# Minibinder replacements against a ubiquitin-like domain-containing protein

The target is a ubiquitin-like domain-containing protein from Magnoliopsida.

Target sequence: MAANRLQIQGDDSVLLRVTHANLKTFSADIRFSLQSTVDSVKEKLWKKCGTSVNSMCLELYDDTNTKLSDLSDNSRPLGFYSPLNGYIPISFPF

Starting minibinder: SPRRRYELVVRAVGPGLKLAVILEAYLRTRDLERFERELREHRREDGASEEVQEETVENYRRNLQ

This is the structural model for those sequences.
Amino acid sequence: MAANRLQIQGDDSVLLRVTHANLKTFSADIRFSLQSTVDSVKEKLWKKCGTSVNSMCLELYDDTNTKLSDLSDNSRPLGFYSPLNGYIPISFPF
Amino acid sequence: SPRRRYELVVRAVGPGLKLAVILEAYLRTRDLERFERELREHRREDGASEEVQEETVENYRRNLQ
């Protein structure tokens, strides 16, 4: 069902804990619009932590430290990868 | 109960690893002036404007507190 697209009520953003695999002191809680593309997310993170967009990979993990996906398509909105009720299906078309 | 919070992990590859070297030198020496100078220089080499350089420095000051 396309409920998220048909019943947008309230907040269309997600709060993520952002960490850096190579900069162990970097940690931030950052709210992103679900409409932000992956490349705009990377540019924001480039400005905050300094890792170049072309040298940056983004990995999404759930609250049990299980890797859910790589955010590999720079042109997709973050919402394509975002969880529904705290769960992100591996093959979610929305 | 706490809200579920997912984690977004930034992973550097290749040239992006230079910042880890700069940070490790700071953690060893605690030489803040050297850290900020090296950070700005790296950011400039990566095409960052002076405004973006200052944003990066400020973010690290907050994170190193």

Every structure, gain, loss and unchanged result below is computed rather than measured.

## Step 1: p.Arg5Lys

The binder loop replacement p.Arg5Lys is predicted to be harmless. Lysine keeps the positive charge and, like arginine, forms a salt bridge with target Asp29 while touching target Arg17. The starting sequence remains the working design.

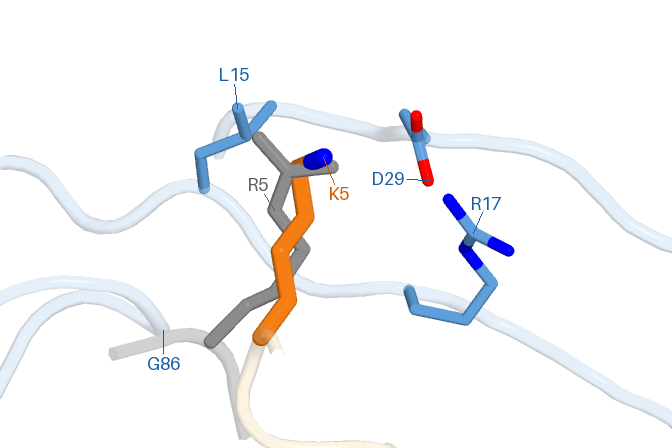
Close-up of p.Arg5Lys (old side chain gray, new orange) with target Leu15, Arg17 and Asp29 (blue). Here and below, any dashes link polar atoms that lie close in one sampled model; some don't hold up in repeat predictions, and the text doesn't count them.

## Step 2: p.Leu8Tyr

With p.Leu8Tyr, the modelled interface deteriorates, and the replacement is dropped. Leucine, on the binder's strand, nestles against target Leu16 and Val18 and makes backbone hydrogen bonds to target Arg17 and Thr19. Tyrosine yields no reliable binding arrangement, perhaps because its hydroxyl-tipped ring fits this nonpolar site poorly.

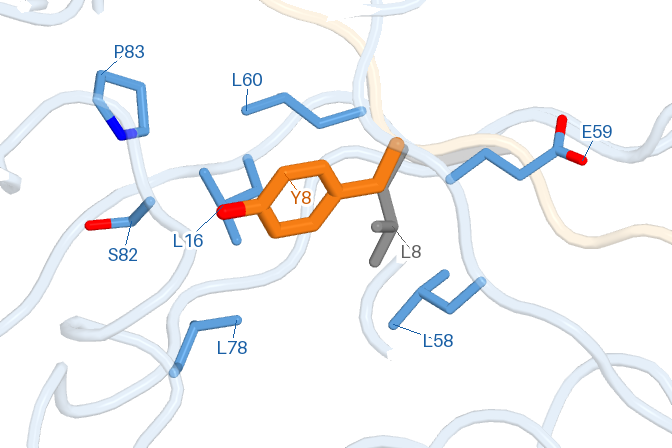
Position of p.Leu8Tyr among target Leu16, Leu58 and Leu60.

## Step 3: p.Tyr60Leu

Predicted affinity holds steady with p.Tyr60Leu, in the binder's third helix. Tyrosine touches target Cys49 and hydrogen-bonds to its backbone. Leucine cannot make that bond but contacts target Cys49 and Gly50, which may compensate. Tyrosine stays.

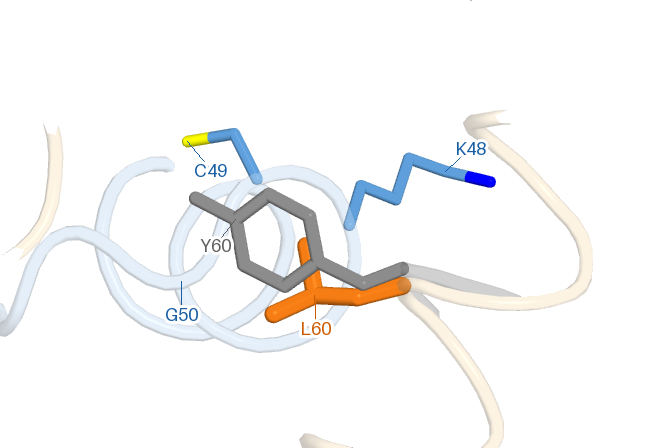
The p.Tyr60Leu site beside target Lys48, Cys49 and Gly50.

## Step 4: p.Val10Pro

The strand replacement p.Val10Pro is computed to be neutral and is not kept. Proline has no backbone NH, and valine's hydrogen bond to target Thr19 disappears. Its ring retains contact with target His20, Met56 and Leu58 and adds target Val18 and Leu45, possibly offsetting the loss.

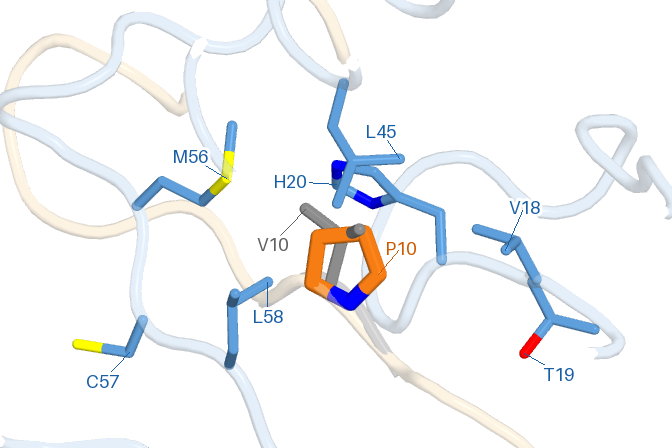
View of p.Val10Pro with target Val18, Thr19, His20, Leu45, Met56 and Leu58.

## Step 5: p.Leu23Met

In the binder's first helix, p.Leu23Met brings no predicted gain or loss. Both hydrophobic side chains lean against the target's own Leu23, and methionine finds no new partner. The working design is unchanged.

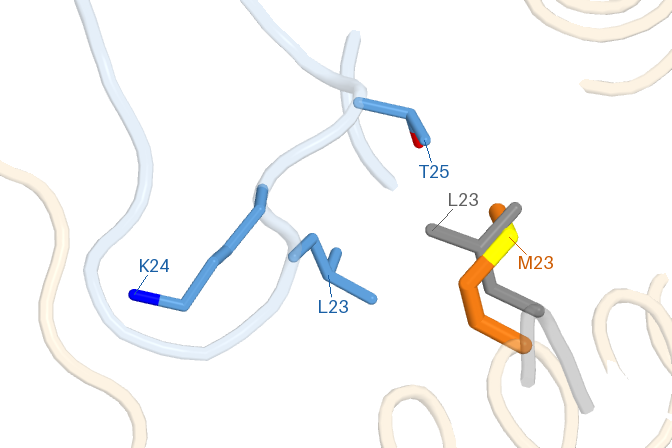
Close-up of p.Leu23Met facing target Leu23, Lys24 and Thr25.

## Step 6: p.Leu27Pro

The modelled interface fares about the same with p.Leu27Pro, also in the first helix. Leucine only grazes target Thr25, and proline makes no consistent contact, so little is directly at stake. Proline can disrupt helices, however, so this says little about folding. Leucine remains.

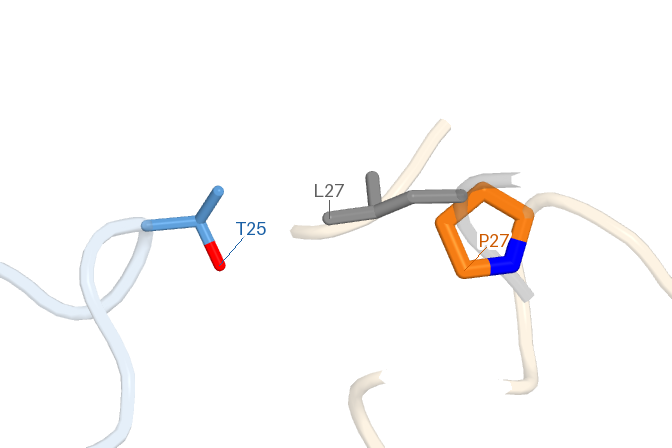
The p.Leu27Pro site near target Thr25.

## Step 7: p.Tyr6Trp

In the loop preceding the binder's strand, p.Tyr6Trp is predicted to be harmless. Tyrosine lies against target Asp62, Leu68 and Pro83, with a backbone hydrogen bond to target Arg17. The larger indole preserves these and reaches target Leu60 and Asp63, but without a clear benefit the replacement is not adopted here.

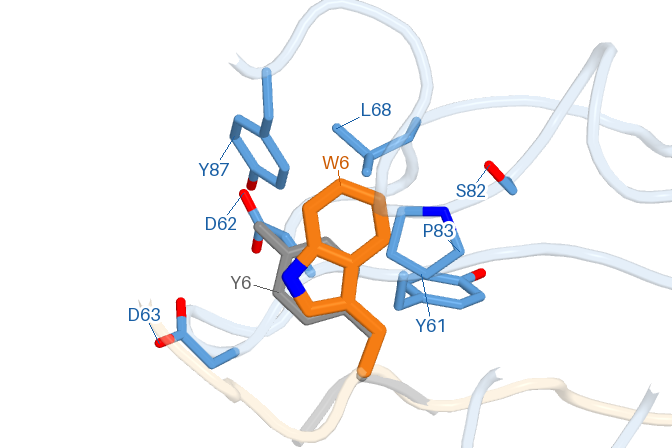
View of p.Tyr6Trp among target Asp62, Asp63, Leu68 and Pro83.

## Step 8: p.Leu17Tyr

Predicted affinity is essentially unchanged by p.Leu17Tyr. From the binder's first helix, either residue touches target Asn22, and tyrosine's hydroxyl picks up no hydrogen bond to the target. Leucine is retained.

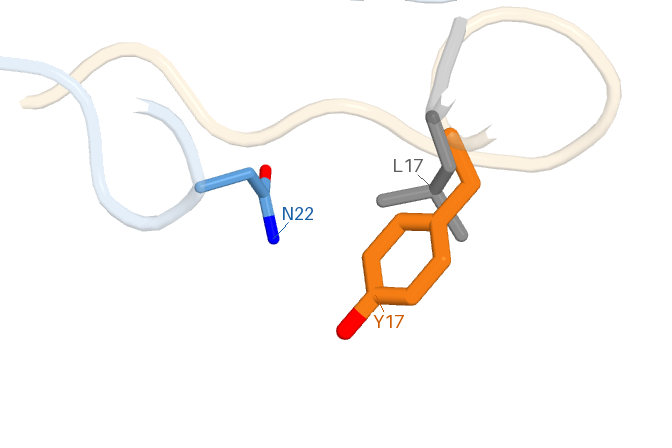
Close-up of p.Leu17Tyr next to target Asn22.

## Step 9: p.Glu7Leu

The replacement p.Glu7Leu comes out neutral in the prediction and is set aside. This binder strand position trades glutamate's hydrogen bond to target Thr19 for leucine's packing across target Arg17, Thr19 and Tyr61. Its backbone pairing with target Tyr61 survives, which may matter more than the side chain.

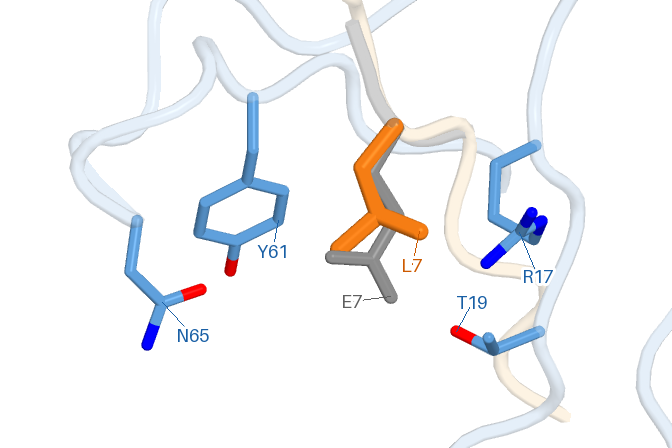
The p.Glu7Leu site with target Arg17, Thr19 and Tyr61.

## Step 10: p.Arg4Lys + p.Asp46Tyr

Together, p.Arg4Lys + p.Asp46Tyr are predicted to be harmless. In the binder's opening loop, lysine touches target Asp63 as arginine does. In its second helix, aspartate's hydrogen bonds to target Trp46 and Ser52 vanish, and tyrosine finds no lasting contact. Those bonds look dispensable, though the individual effects cannot be separated. Neither replacement is carried forward.

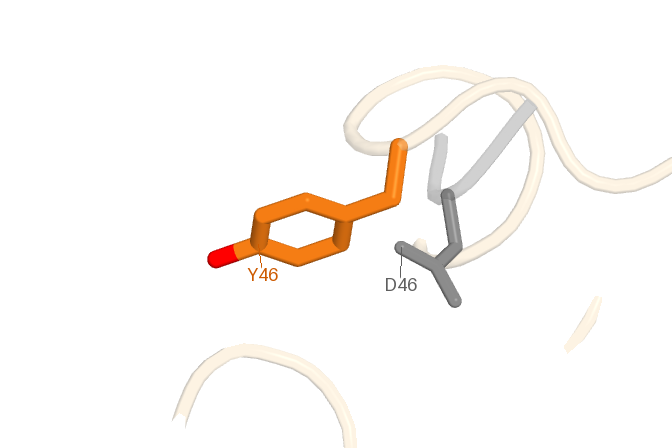
Close-up of p.Asp46Tyr, with no target residue near enough to be drawn.

## Step 11: p.Val52Phe

The modelled interface neither improves nor deteriorates with p.Val52Phe, in the third helix. Valine touches target Lys47, whereas phenylalanine meets target Trp46. Binder Arg43 meanwhile loses its hold on that tryptophan, so the ring may simply exchange one interaction for another. Valine stays.

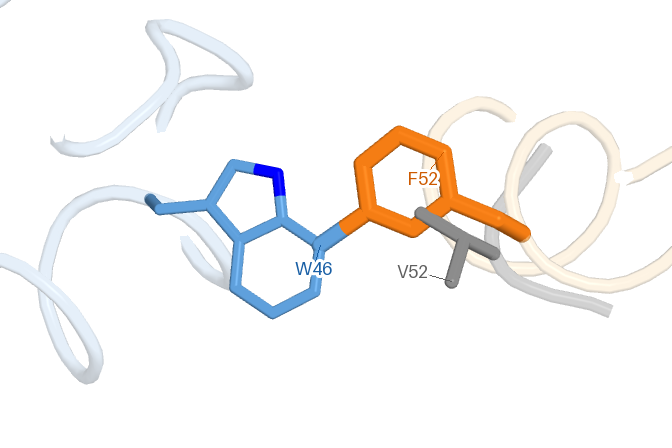
View of p.Val52Phe beside target Trp46.

## Step 12: p.Glu7Asp

Shortening the strand's acidic side chain with p.Glu7Asp is computed to be neutral. Aspartate loses glutamate's hydrogen bond to target Thr19 and touches target Arg17, keeping the backbone pairing with target Tyr61. As with leucine, the side-chain bond appears optional. The working design keeps glutamate.

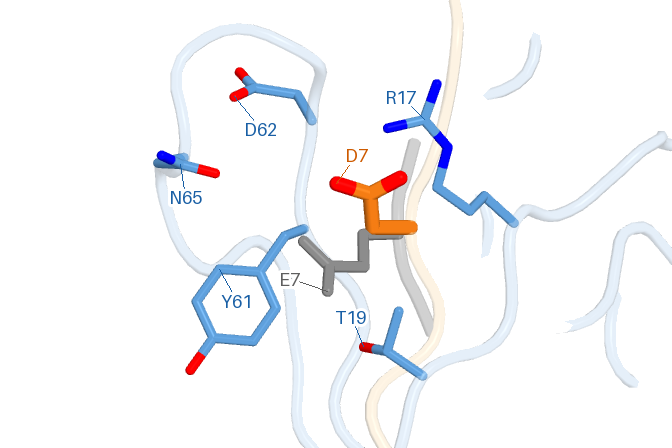
Close-up of p.Glu7Asp with target Arg17, Thr19 and Tyr61.

## Step 13: p.Leu19His

No predicted gain or loss follows from p.Leu19His, so it is left out. Histidine contacts target Leu23 and Gly50 just as leucine does, suggesting that this first-helix position tolerates some polarity.

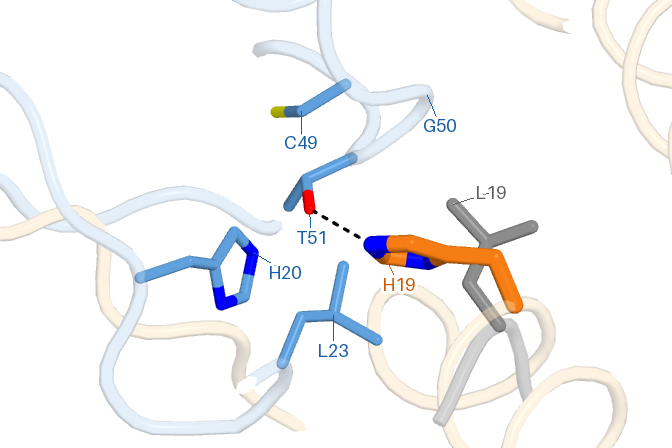
The p.Leu19His site near target Leu23 and Gly50.

## Step 14: p.Ala12Lys

At the end of the binder's strand, p.Ala12Lys is predicted to be harmful. Alanine sits against target Asn22 and hydrogen-bonds to it through the binder backbone. With lysine, the complex cannot be modelled with confidence. A long, charged side chain may not fit here, and alanine is retained.

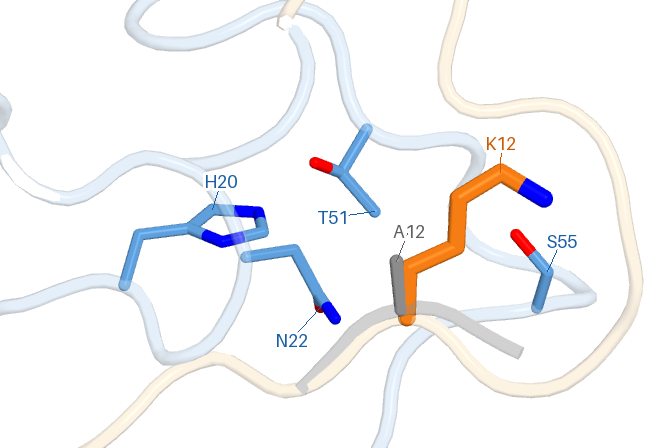
Position of p.Ala12Lys among target His20, Asn22, Thr51 and Ser55.

## Step 15: p.Leu23Tyr + p.Asn63Met

With p.Leu23Tyr + p.Asn63Met, predicted affinity increases greatly, and both enter the working design. Binder Leu23 touches only target Leu23, but tyrosine also reaches target Lys24, hydrogen-bonding to its backbone and to target Thr25. In the third helix, asparagine merely brushes target Thr25, Phe26 and Ser27, while methionine settles against that phenylalanine. Added hydrogen bonds and nonpolar packing on the same target loop plausibly explain the gain, though neither replacement can take sole credit.

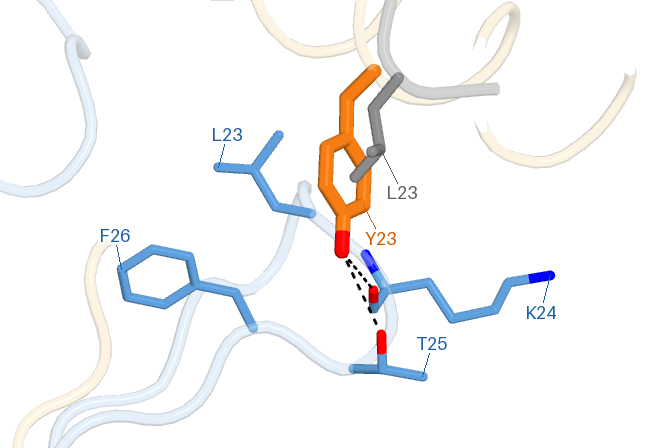
Close-up of p.Leu23Tyr with target Leu23, Lys24, Thr25 and Phe26.

## Step 16: p.Pro15Val

Against the updated working design, p.Pro15Val is predicted to be harmless. Proline and valine alike only skim target Ser55 from the binder's first helix, leaving little to gain or lose. Proline stays.

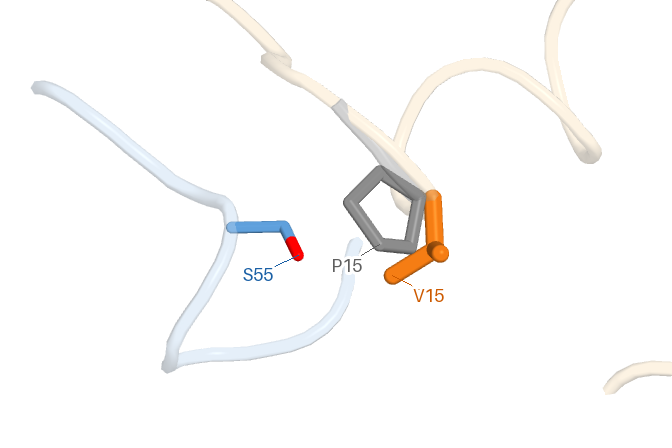
The p.Pro15Val site near target Ser55.

## Step 17: p.Tyr6Trp

On this background, p.Tyr6Trp is computed to be favorable and joins the working design. Tyrosine now contacts target Asp62, Asp63, Leu68, Pro83 and Leu84. Tryptophan keeps these and adds target Leu60 and Ser82, probably covering the partly hydrophobic patch more fully. It also reaches target Leu60 in the neutral step 7, so the contacts do not fully explain the different outcomes.

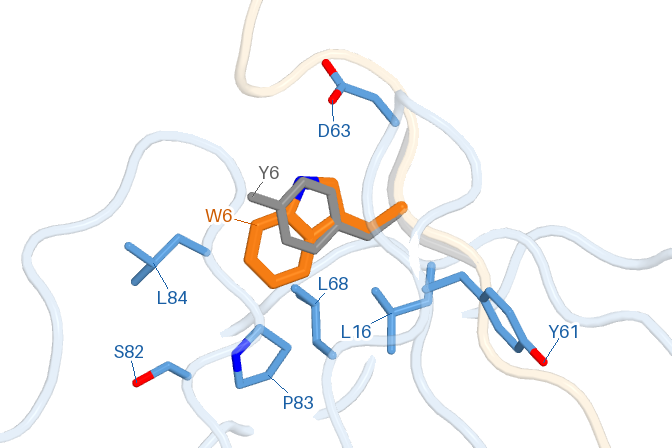
View of p.Tyr6Trp with target Asp63, Leu68, Ser82, Pro83 and Leu84.

## Step 18: p.Tyr23Arg

A large predicted loss follows p.Tyr23Arg, which is discarded. Arginine only grazes target Leu23 and Thr25, giving up tyrosine's packing and its hydrogen bonds to target Lys24 and Thr25. A flexible, charged chain seems a poor substitute for the ring. Binder Met63 is still present, so it cannot sustain the predicted affinity with arginine here.

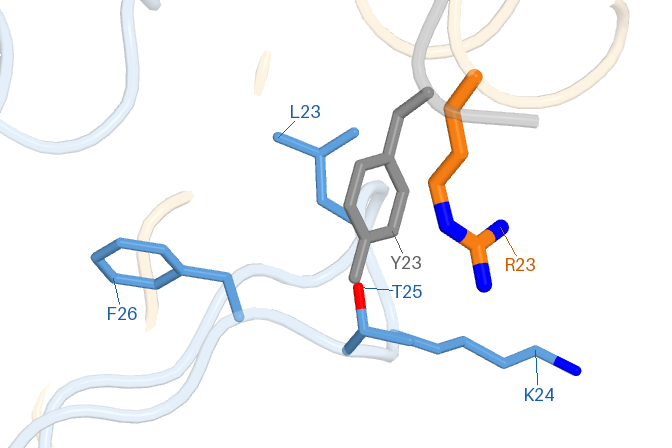
Close-up of p.Tyr23Arg facing target Leu23, Lys24 and Thr25.

## Step 19: p.Arg43Met

The modelled interface improves with p.Arg43Met, in the second helix, and the replacement is kept. Arginine touches target Trp46 and Gly50 and hydrogen-bonds to their backbones. Methionine retains only the packing, while binder Thr56 and Asn59 gain contact with target Lys47 and Lys48, respectively. An uncharged side chain may suit the tryptophan better and avoid the cost of shielding a charge from water.

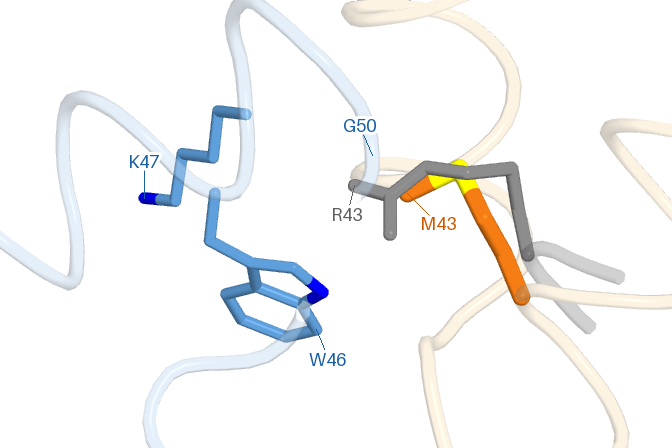
View of p.Arg43Met with target Trp46, Lys47 and Gly50.

## The final design

The best design overall carries p.Tyr6Trp + p.Leu23Tyr + p.Arg43Met + p.Asn63Met. Its interface is modelled with confidence and represents a large predicted gain over the start.

Final sequence: SPRRRWELVVRAVGPGLKLAVIYEAYLRTRDLERFERELREHMREDGASEEVQEETVENYRRMLQ

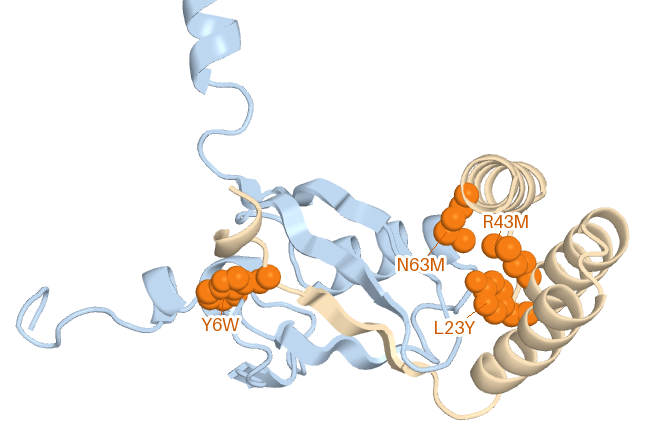
The whole final complex, with the target pale blue, the binder pale orange and the side chains that differ from the start as orange spheres.

## What this target wants from a binder

The predictions favor a binder whose residues 6 to 13 pair through their backbone with target Arg17, Thr19 and Ala21 on one side and target Ser55, Cys57, Glu59 and Tyr61 on the other. Along this stretch they favor tryptophan at 6, at least in the later background, leucine at 8, a compact nonpolar residue at 10 and alanine at 12. Position 7 is permissive, and either arginine or lysine at 5 can pair with target Asp29.

In the binder's helices, the predictions favor Tyr23 together with Met63 against target residues 23 to 26, and Met43 against target Trp46 and Gly50. Binder Thr56, Asn59 and Tyr60 hydrogen-bond to the backbone of target residues 47 to 49, although leucine is tolerated at 60.

The replacements to avoid, according to the models, are tyrosine at binder position 8, lysine at 12 and arginine at 23. The replacements tried at lightly engaged binder positions 15, 17 and 27 offer no predicted gain.